# Fitting a minibinder to the molybdopterin synthase sulfur carrier subunit

How can a helical binder cover exposed hydrocarbon while accommodating the charges around it? That is the problem posed by this site on the molybdopterin synthase sulfur carrier subunit from Thripinae, where strands and loops place aliphatic and aromatic side chains beside acids and bases. Every structure and every change in binding described here is a computational prediction, not a measurement.

Target sequence: MPDAVELPPPQQQQQEEGGRLVAEAGEGAGAGAVSLRVLLFAGARELAGTAEGVLTGVPARTDAAHLLGRVTEAFSLGAMAGSFILALNHDYVMPGDRVRVRDGDELAVIPPLSGG

Starting binder, 78 residues in three helices: SAPETSLARLRRAGNSRLARRIARSRRRLIRALLRLQRFEERSERDGKLDRREERRLRREAREAYDEFERLLREMRAQ

Folding the sequences together gives this model.
Amino acid sequence: MPDAVELPPPQQQQQEEGGRLVAEAGEGAGAGAVSLRVLLFAGARELAGTAEGVLTGVPARTDAAHLLGRVTEAFSLGAMAGSFILALNHDYVMPGDRVRVRDGDELAVIPPLSGG
Amino acid sequence: SAPETSLARLRRAGNSRLARRIARSRRRLIRALLRLQRFEERSERDGKLDRREERRLRREAREAYDEFERLLREMRAQ
Repeated sequence: MPDAVELPPPQQQQQEEGGRLVAEAGEGAGAGAVSLRVLLFAGARELAGTAEGVLTGVPARTDAAHLLGRVTEAFSLGAMAGSFILALNHDYVMPGDRVRVRDGDELAVIPPLSGG
Repeated sequence: SAPETSLARLRRAGNSRLARRIARSRRRLIRALLRLQRFEERSERDGKLDRREERRLRREAREAYDEFERLLREMRAQ
């Protein structure tokens, strides 16, 4: 019976508030740099002193080595470098992987939890 | 050519069963870790610690981690 579409289009407020946008000249592939949400668990959380943070200035096309280095430096994880697993959104990031990231993507830092 | 994770590479090579198992185990692990973290935050806020629940949540996270790492080892052996 009733129509499903009840959302009005956004009416105006100042939609062009944002200052100047730099015109794209070559192909910087859009934004070029993004921010990632970082989740830290277990020993990584303890070393970082926080359960979450933000990693800014990440190239949209990057790789596992870059992400690993940035996270280790930004969150002081040097004591466990090489031991933790990175999970980007719902994917797994292996050493050597190349990945595409977007603003607001989530990077989970998972140190070893068992073993021995 | 587009960037490709090891999981995507596994799917393209036709081992979709292992790829699905890895993806599922990762989701399980993240969920278990989040549940444990939220439990710890509530316990600290409330000044109470349910030790039976703590042991259960820690066991679930450990089992999920072990399964995830076992599957990653299988993938690397491909």

Each step alters the template, meaning the best design so far, and is judged against it. Substitutions are always in the binder.

## The faces of helices 2 and 3

What does E41I, on helix 2, do to the starting design? The calculation is indifferent, so the template stays. E41 only grazes target R45, and isoleucine finds no lasting partner, so little is lost or gained.

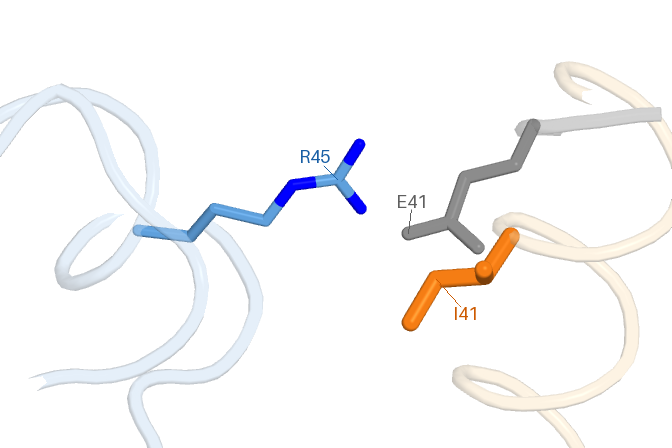
E41I beside target R45, with the old side chain gray, the new one orange and target residues blue. Throughout, dashed lines are the polar contacts of just the one model drawn; some don't hold up in repeat predictions, and the text doesn't count them.

How does R27E/Q37S/Y65E, spanning helices 2 and 3, fare? It is disfavored by the calculation, which cannot place the binder reliably. In the template, R27 brushes target H90, Q37 rests against R45, and Y65 covers I110, P112 and L113. A carboxylate at that nonpolar patch is a plausible culprit, but the substitutions cannot be separated.

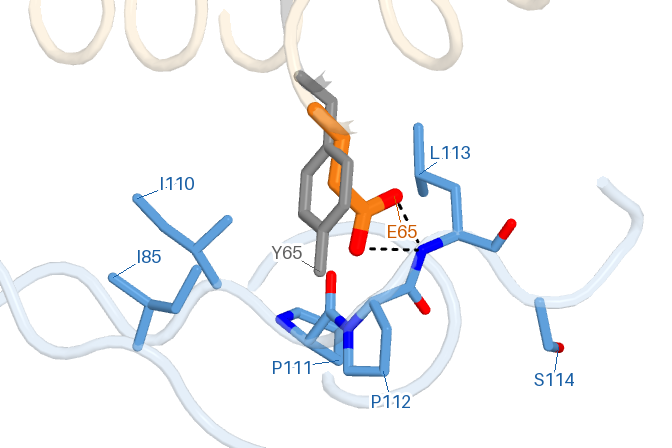
Y65E with target I85 and the stretch from I110 to S114.

What follows from R26M, on helix 2? The calculation favors it by a large margin, and it becomes the template. Arginine lies against target A87, H90 and D91 and hydrogen-bonds to the backbone from N89 to D91. Methionine gives up those bonds, keeps A87 and H90, and reaches Y92 and I110. Binder Y65 also gains target I85, while I30 loses I110. A flexible, uncharged chain probably suits this largely nonpolar spot better than a charge that is costly to strip of water.

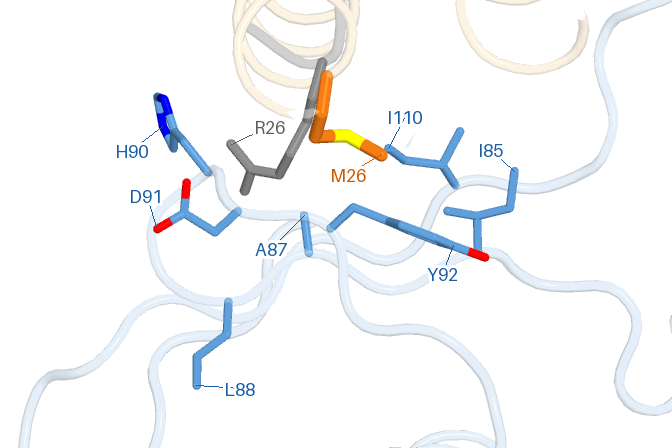
R26M among target residues including A87, H90, D91, Y92 and I110.

What happens with F68R, on helix 3? This step is disfavored. Arginine keeps phenylalanine's contacts with target I85 and Y92 and adds a hydrogen bond to Y92. However, binder M26 and Y65 both lose target I110, and binder R9 loses its salt bridge to D97. The new bond apparently cannot repay replacing a nonpolar ring with a charge.

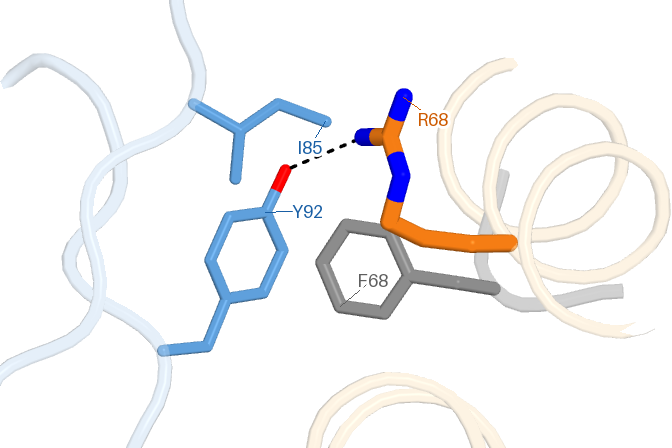
F68R with target I85 and Y92.

How does the calculation treat E4Q/L33F/L34F, in the N-terminal loop and helix 2? It disfavors the combination. Besides the leucines' existing contacts, F33 reaches target L113 and F34 reaches L39, while Q4 lacks the backbone hydrogen bond that E4 makes to R98. Either that loss or awkward neighboring rings could be responsible. Touching more of the target does not guarantee a better fit.

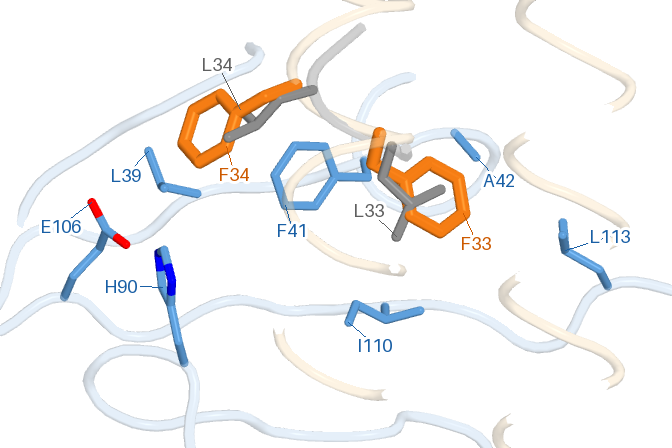
L33F/L34F near target L39, F41, I110 and L113.

## The N-terminal loop and the helix surfaces

Does A2R, in the N-terminal loop, matter? The calculation has no preference, and alanine stays. Neither side chain holds a persistent contact with the target. The bridge from binder R9 to target D97 disappears at no evident cost, suggesting that it is dispensable.

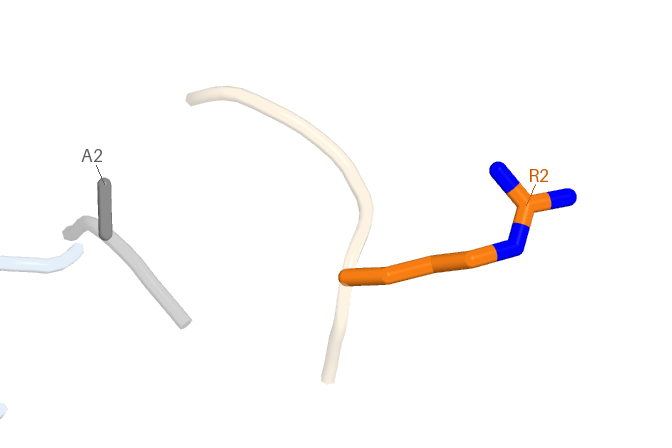
A2R, with the old binder laid onto the new pose and no target residue close enough to draw.

What about F68Y, which adds a hydroxyl on helix 3? It is disfavored by the calculation. Tyrosine still meets target I85 and Y92. Binder I30 gains target I110, L72 gains M94, and the R9 bridge is lost, changes that do not clearly explain the result. Considered alongside arginine, tyrosine suggests that position 68 prefers a wholly nonpolar side chain.

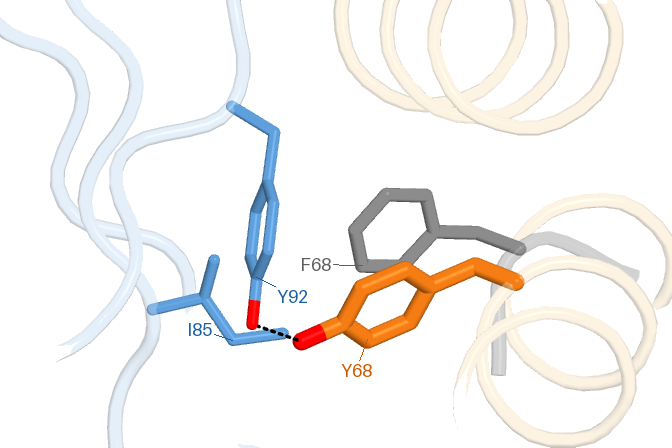
F68Y with target I85 and Y92.

What does E41I do now that the template carries M26? This time the calculation favors it, and it is carried forward. Both residues merely skim target R45 and A51, while binder E4 loses its backbone bond to R98 and R9 its bridge to D97. These contacts do not explain the gain, but a substitution's outcome can evidently differ between templates.

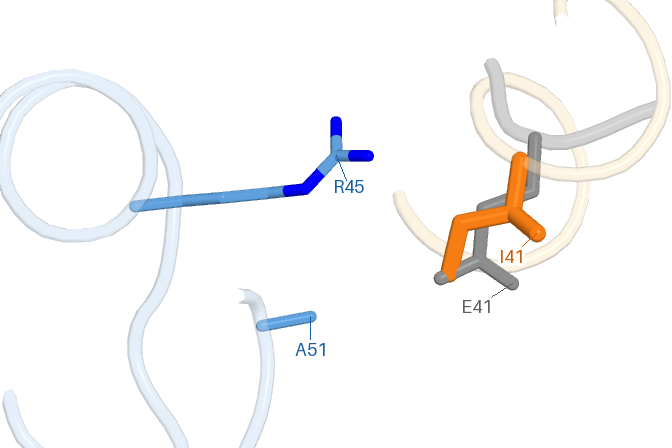
E41I near target R45 and A51.

How does L34K, on helix 2, compare? The calculation rates it about even, leaving the template unchanged. Lysine preserves leucine's contact with target F41 and adds a hydrogen bond to H90 and a salt bridge to E106. Its hydrocarbon stem and charged tip suit this boundary, though the new bonds may only offset the cost of shedding water.

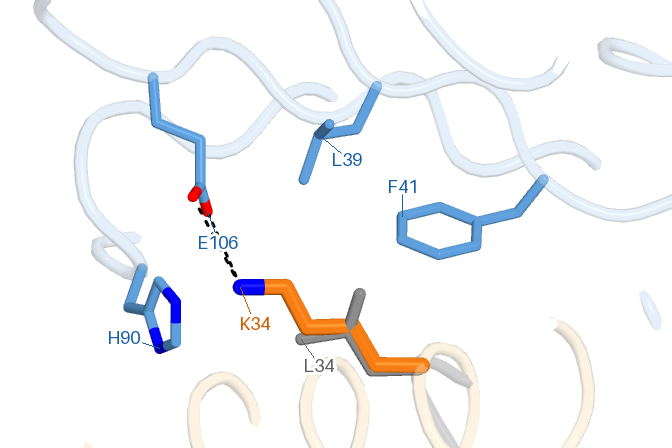
L34K with target L39, F41, H90 and E106.

What comes of S6L/L34M/F68V, with a substitution in each helix? The set is disfavored. L6 keeps target M94 and the backbone bond to D97 and gains Y92, but lacks serine's side-chain bond to D97. M34 adds L39 to F41. V68 loses Y92 and scarcely reaches I85, and binder M26 loses I110. Shrinking F68 is a reasonable suspect, although this step does not isolate it.

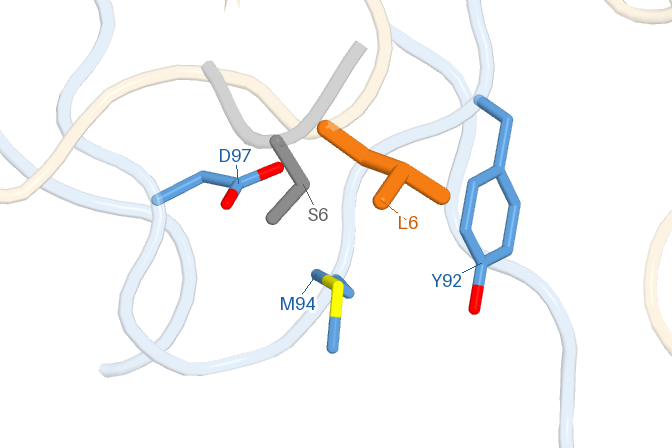
S6L with target Y92, M94 and D97.

## Helix 2 along the target's strands

What is the effect of L29G, within helix 2? The calculation disfavors it. Leucine sits against target I110, and glycine leaves no stable contact. The likely costs are uncovered hydrophobic surface and a less stable helix, since glycine makes the backbone more flexible.

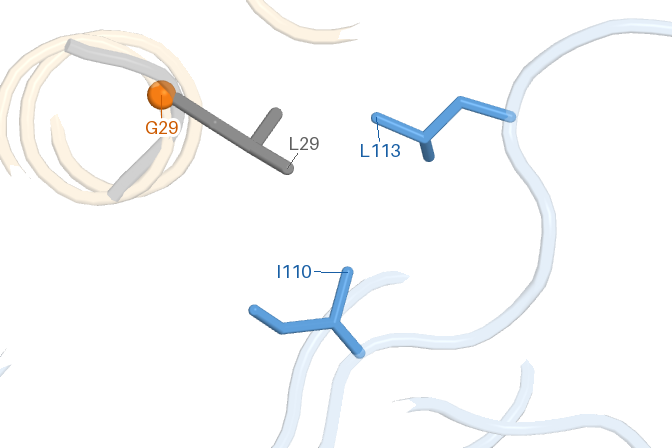
L29G near target I110 and L113.

And R27L, on the same helix? It is neither favored nor disfavored, so arginine remains. A glancing approach to target H90 and D91 becomes a firmer leucine contact with H90, and binder E4 regains its backbone bond to R98. Position 27 seems peripheral enough to accept either chemistry.

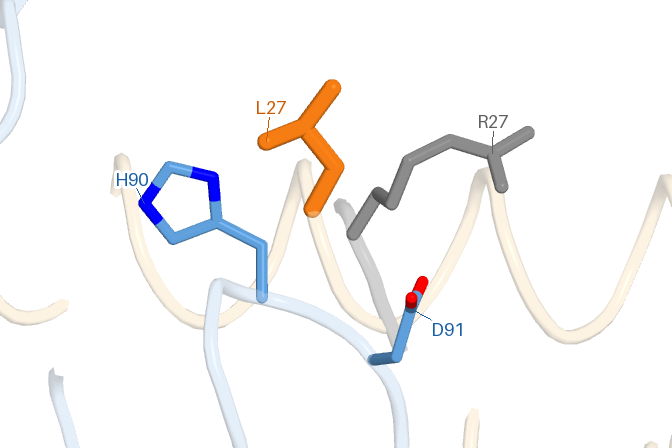
R27L with target H90 and D91.

Where does E4D/I30L/L34K, in the N-terminal loop and helix 2, lead? It is favored by the calculation and becomes the template. Whereas I30 meets only target H90, L30 also reaches F41 and I110, perhaps because leucine branches farther from the backbone. K34 again bonds to H90 and E106. D4, replacing a glutamate that just brushes D97, restores the backbone bond to R98. Binder A2 also bonds to R98 and the R9 bridge returns, while P3 loses R98 and M75 loses M94. Since L34K alone makes no difference, the gain probably needs at least one of its companions.

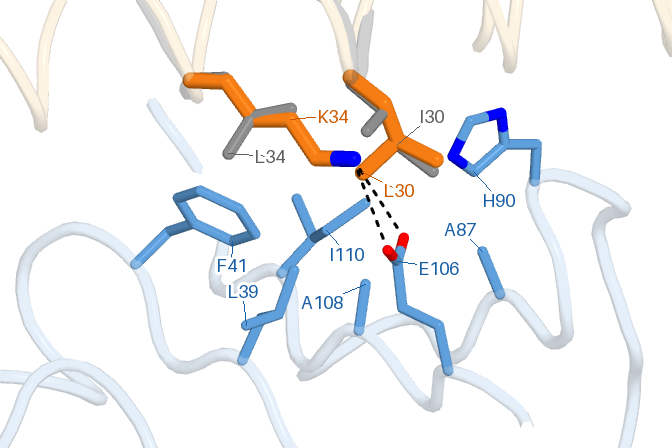
I30L/L34K with target residues including F41, H90, E106 and I110.

## Helix 3 and the ends of the chains

Does R62Q, on helix 3, shift the prediction? The calculation finds little difference, and the substitution is not kept. Arginine hovers near target L113, S114 and G115, while glutamine settles against L113. A contact on this probably mobile tail may be worth little.

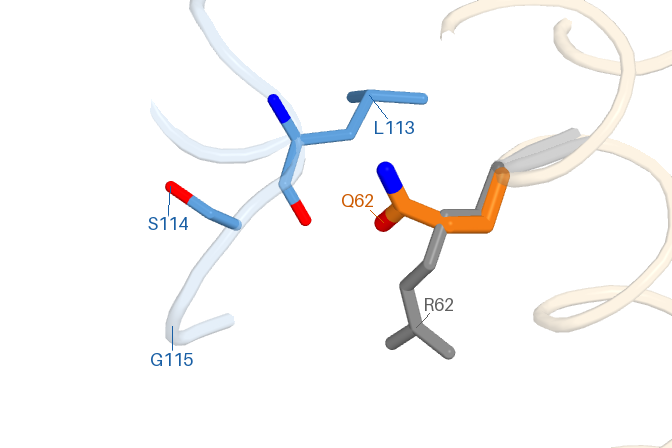
R62Q with target L113, S114 and G115.

What if it comes as part of A2P/R51P/R62Q? The calculation again favors neither design, and the template stands. Q62 now also hydrogen-bonds to the backbone of target L113, while P2 loses alanine's backbone bond to R98. Position 51, in helix 3, stays clear of the target with either residue. These peripheral changes may be minor or may cancel.

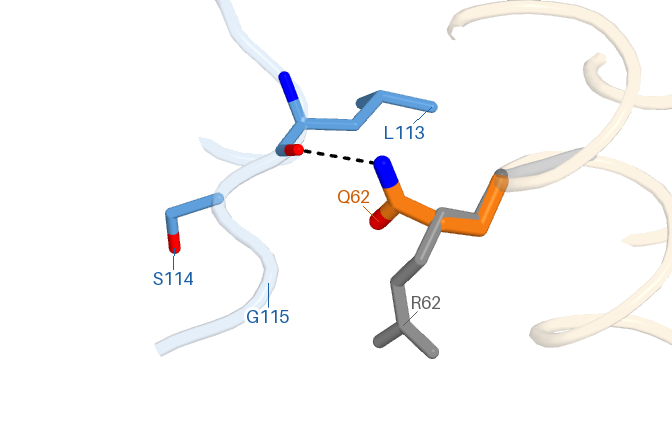
R62Q, from A2P/R51P/R62Q, beside target L113, S114 and G115.

How does E69M, on helix 3, turn out? It is a tie in the calculation, so glutamate stays. E69 has no regular partner on the target, and methionine only grazes I85, presumably burying too little surface to matter.

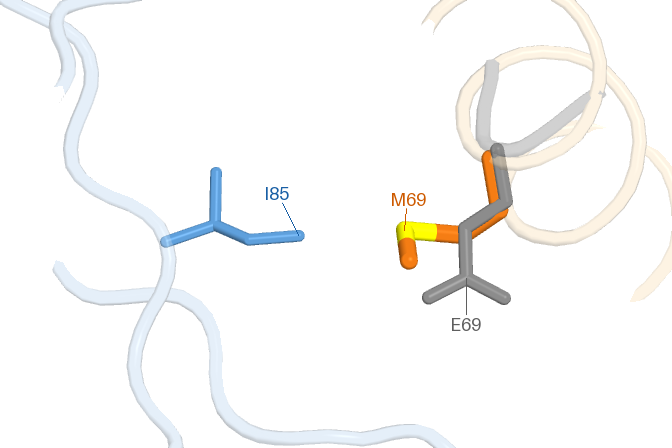
E69M near target I85.

What does the calculation make of L7A/L33Q/Y65L, spread over all three helices? It comes out level with the template and is not adopted. A7 loses a faint contact with target Y92, while Q33 keeps leucine's contacts with F41 and I110. L65 retains P112 and L113 but loses I85 and I110. Binder M26 also loses I110, and the R9 bridge goes. Meanwhile, binder D66 meets L113, and E69 meets P112 and bonds to the L113 backbone, possibly compensating.

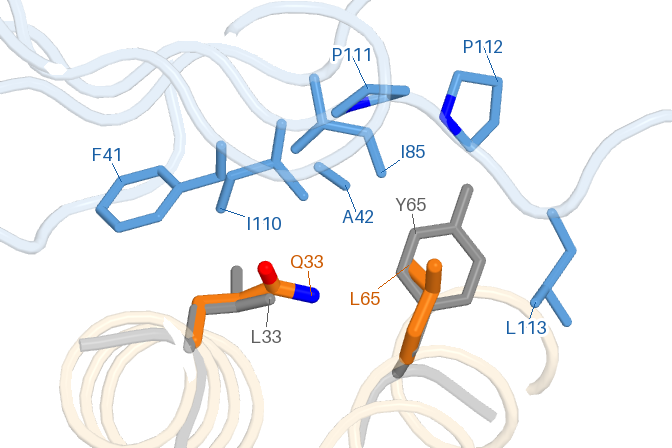
L33Q/Y65L with target residues including F41, I85, I110, P112 and L113.

What does A2P do alone? The calculation is neutral, and the template is retained. Here proline keeps alanine's backbone hydrogen bond to target R98, an interaction that apparently depends little on the side chain.

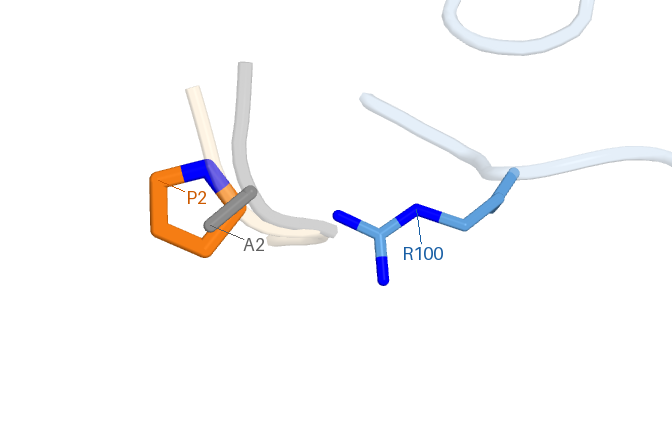
A2P near target R100.

## What the target wants

The best design carries E4D/R26M/I30L/L34K/E41I. It is strongly favored over the start by the calculation, and its interface is predicted with confidence.

Its sequence: SAPDTSLARLRRAGNSRLARRIARSMRRLLRALKRLQRFEIRSERDGKLDRREERRLRREAREAYDEFERLLREMRAQ

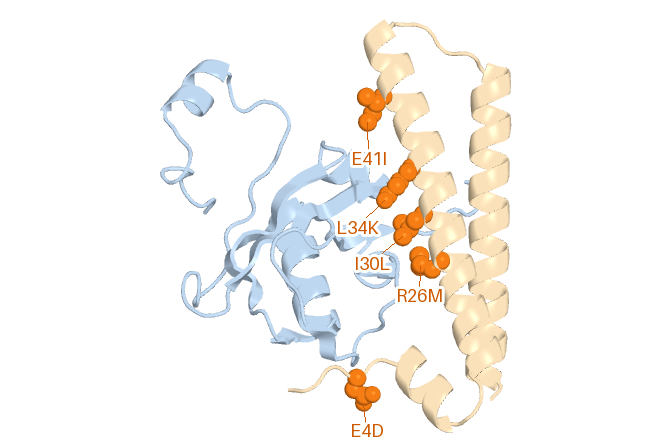
The whole final complex, with the target pale blue, the binder pale orange and side chains that differ from the start as orange spheres.

The predictions favor nonpolar cover over target F41, I85, A87, Y92 and I110. On the binder, the clearest preference is methionine over arginine at 26. Leucine at 29 and phenylalanine at 68 also carry the interface, joined by L30, L33 and Y65, whose individual contributions are not isolated. Positions 33 and 65 accept glutamine and leucine, at least in combination. Isoleucine at 41 is favored once M26 is present, for reasons the contacts leave unclear.

Around this center, the modelled binder offers polar partners. K34 meets target H90 and E106, E40 and E44 pair with R45, S6 and R9 engage D97, and the N-terminal backbone bonds to R98. Extra polar bonds alone bring no reliable predicted gain, and the changes tried at binder positions 2, 62 and 69 matter little.

The predictions argue against glycine at 29 and against charge or a hydroxyl at 68. Glutamate at 65, valine at 68 and paired phenylalanines at 33 and 34 also warrant caution, though each appears only within a disfavored combination.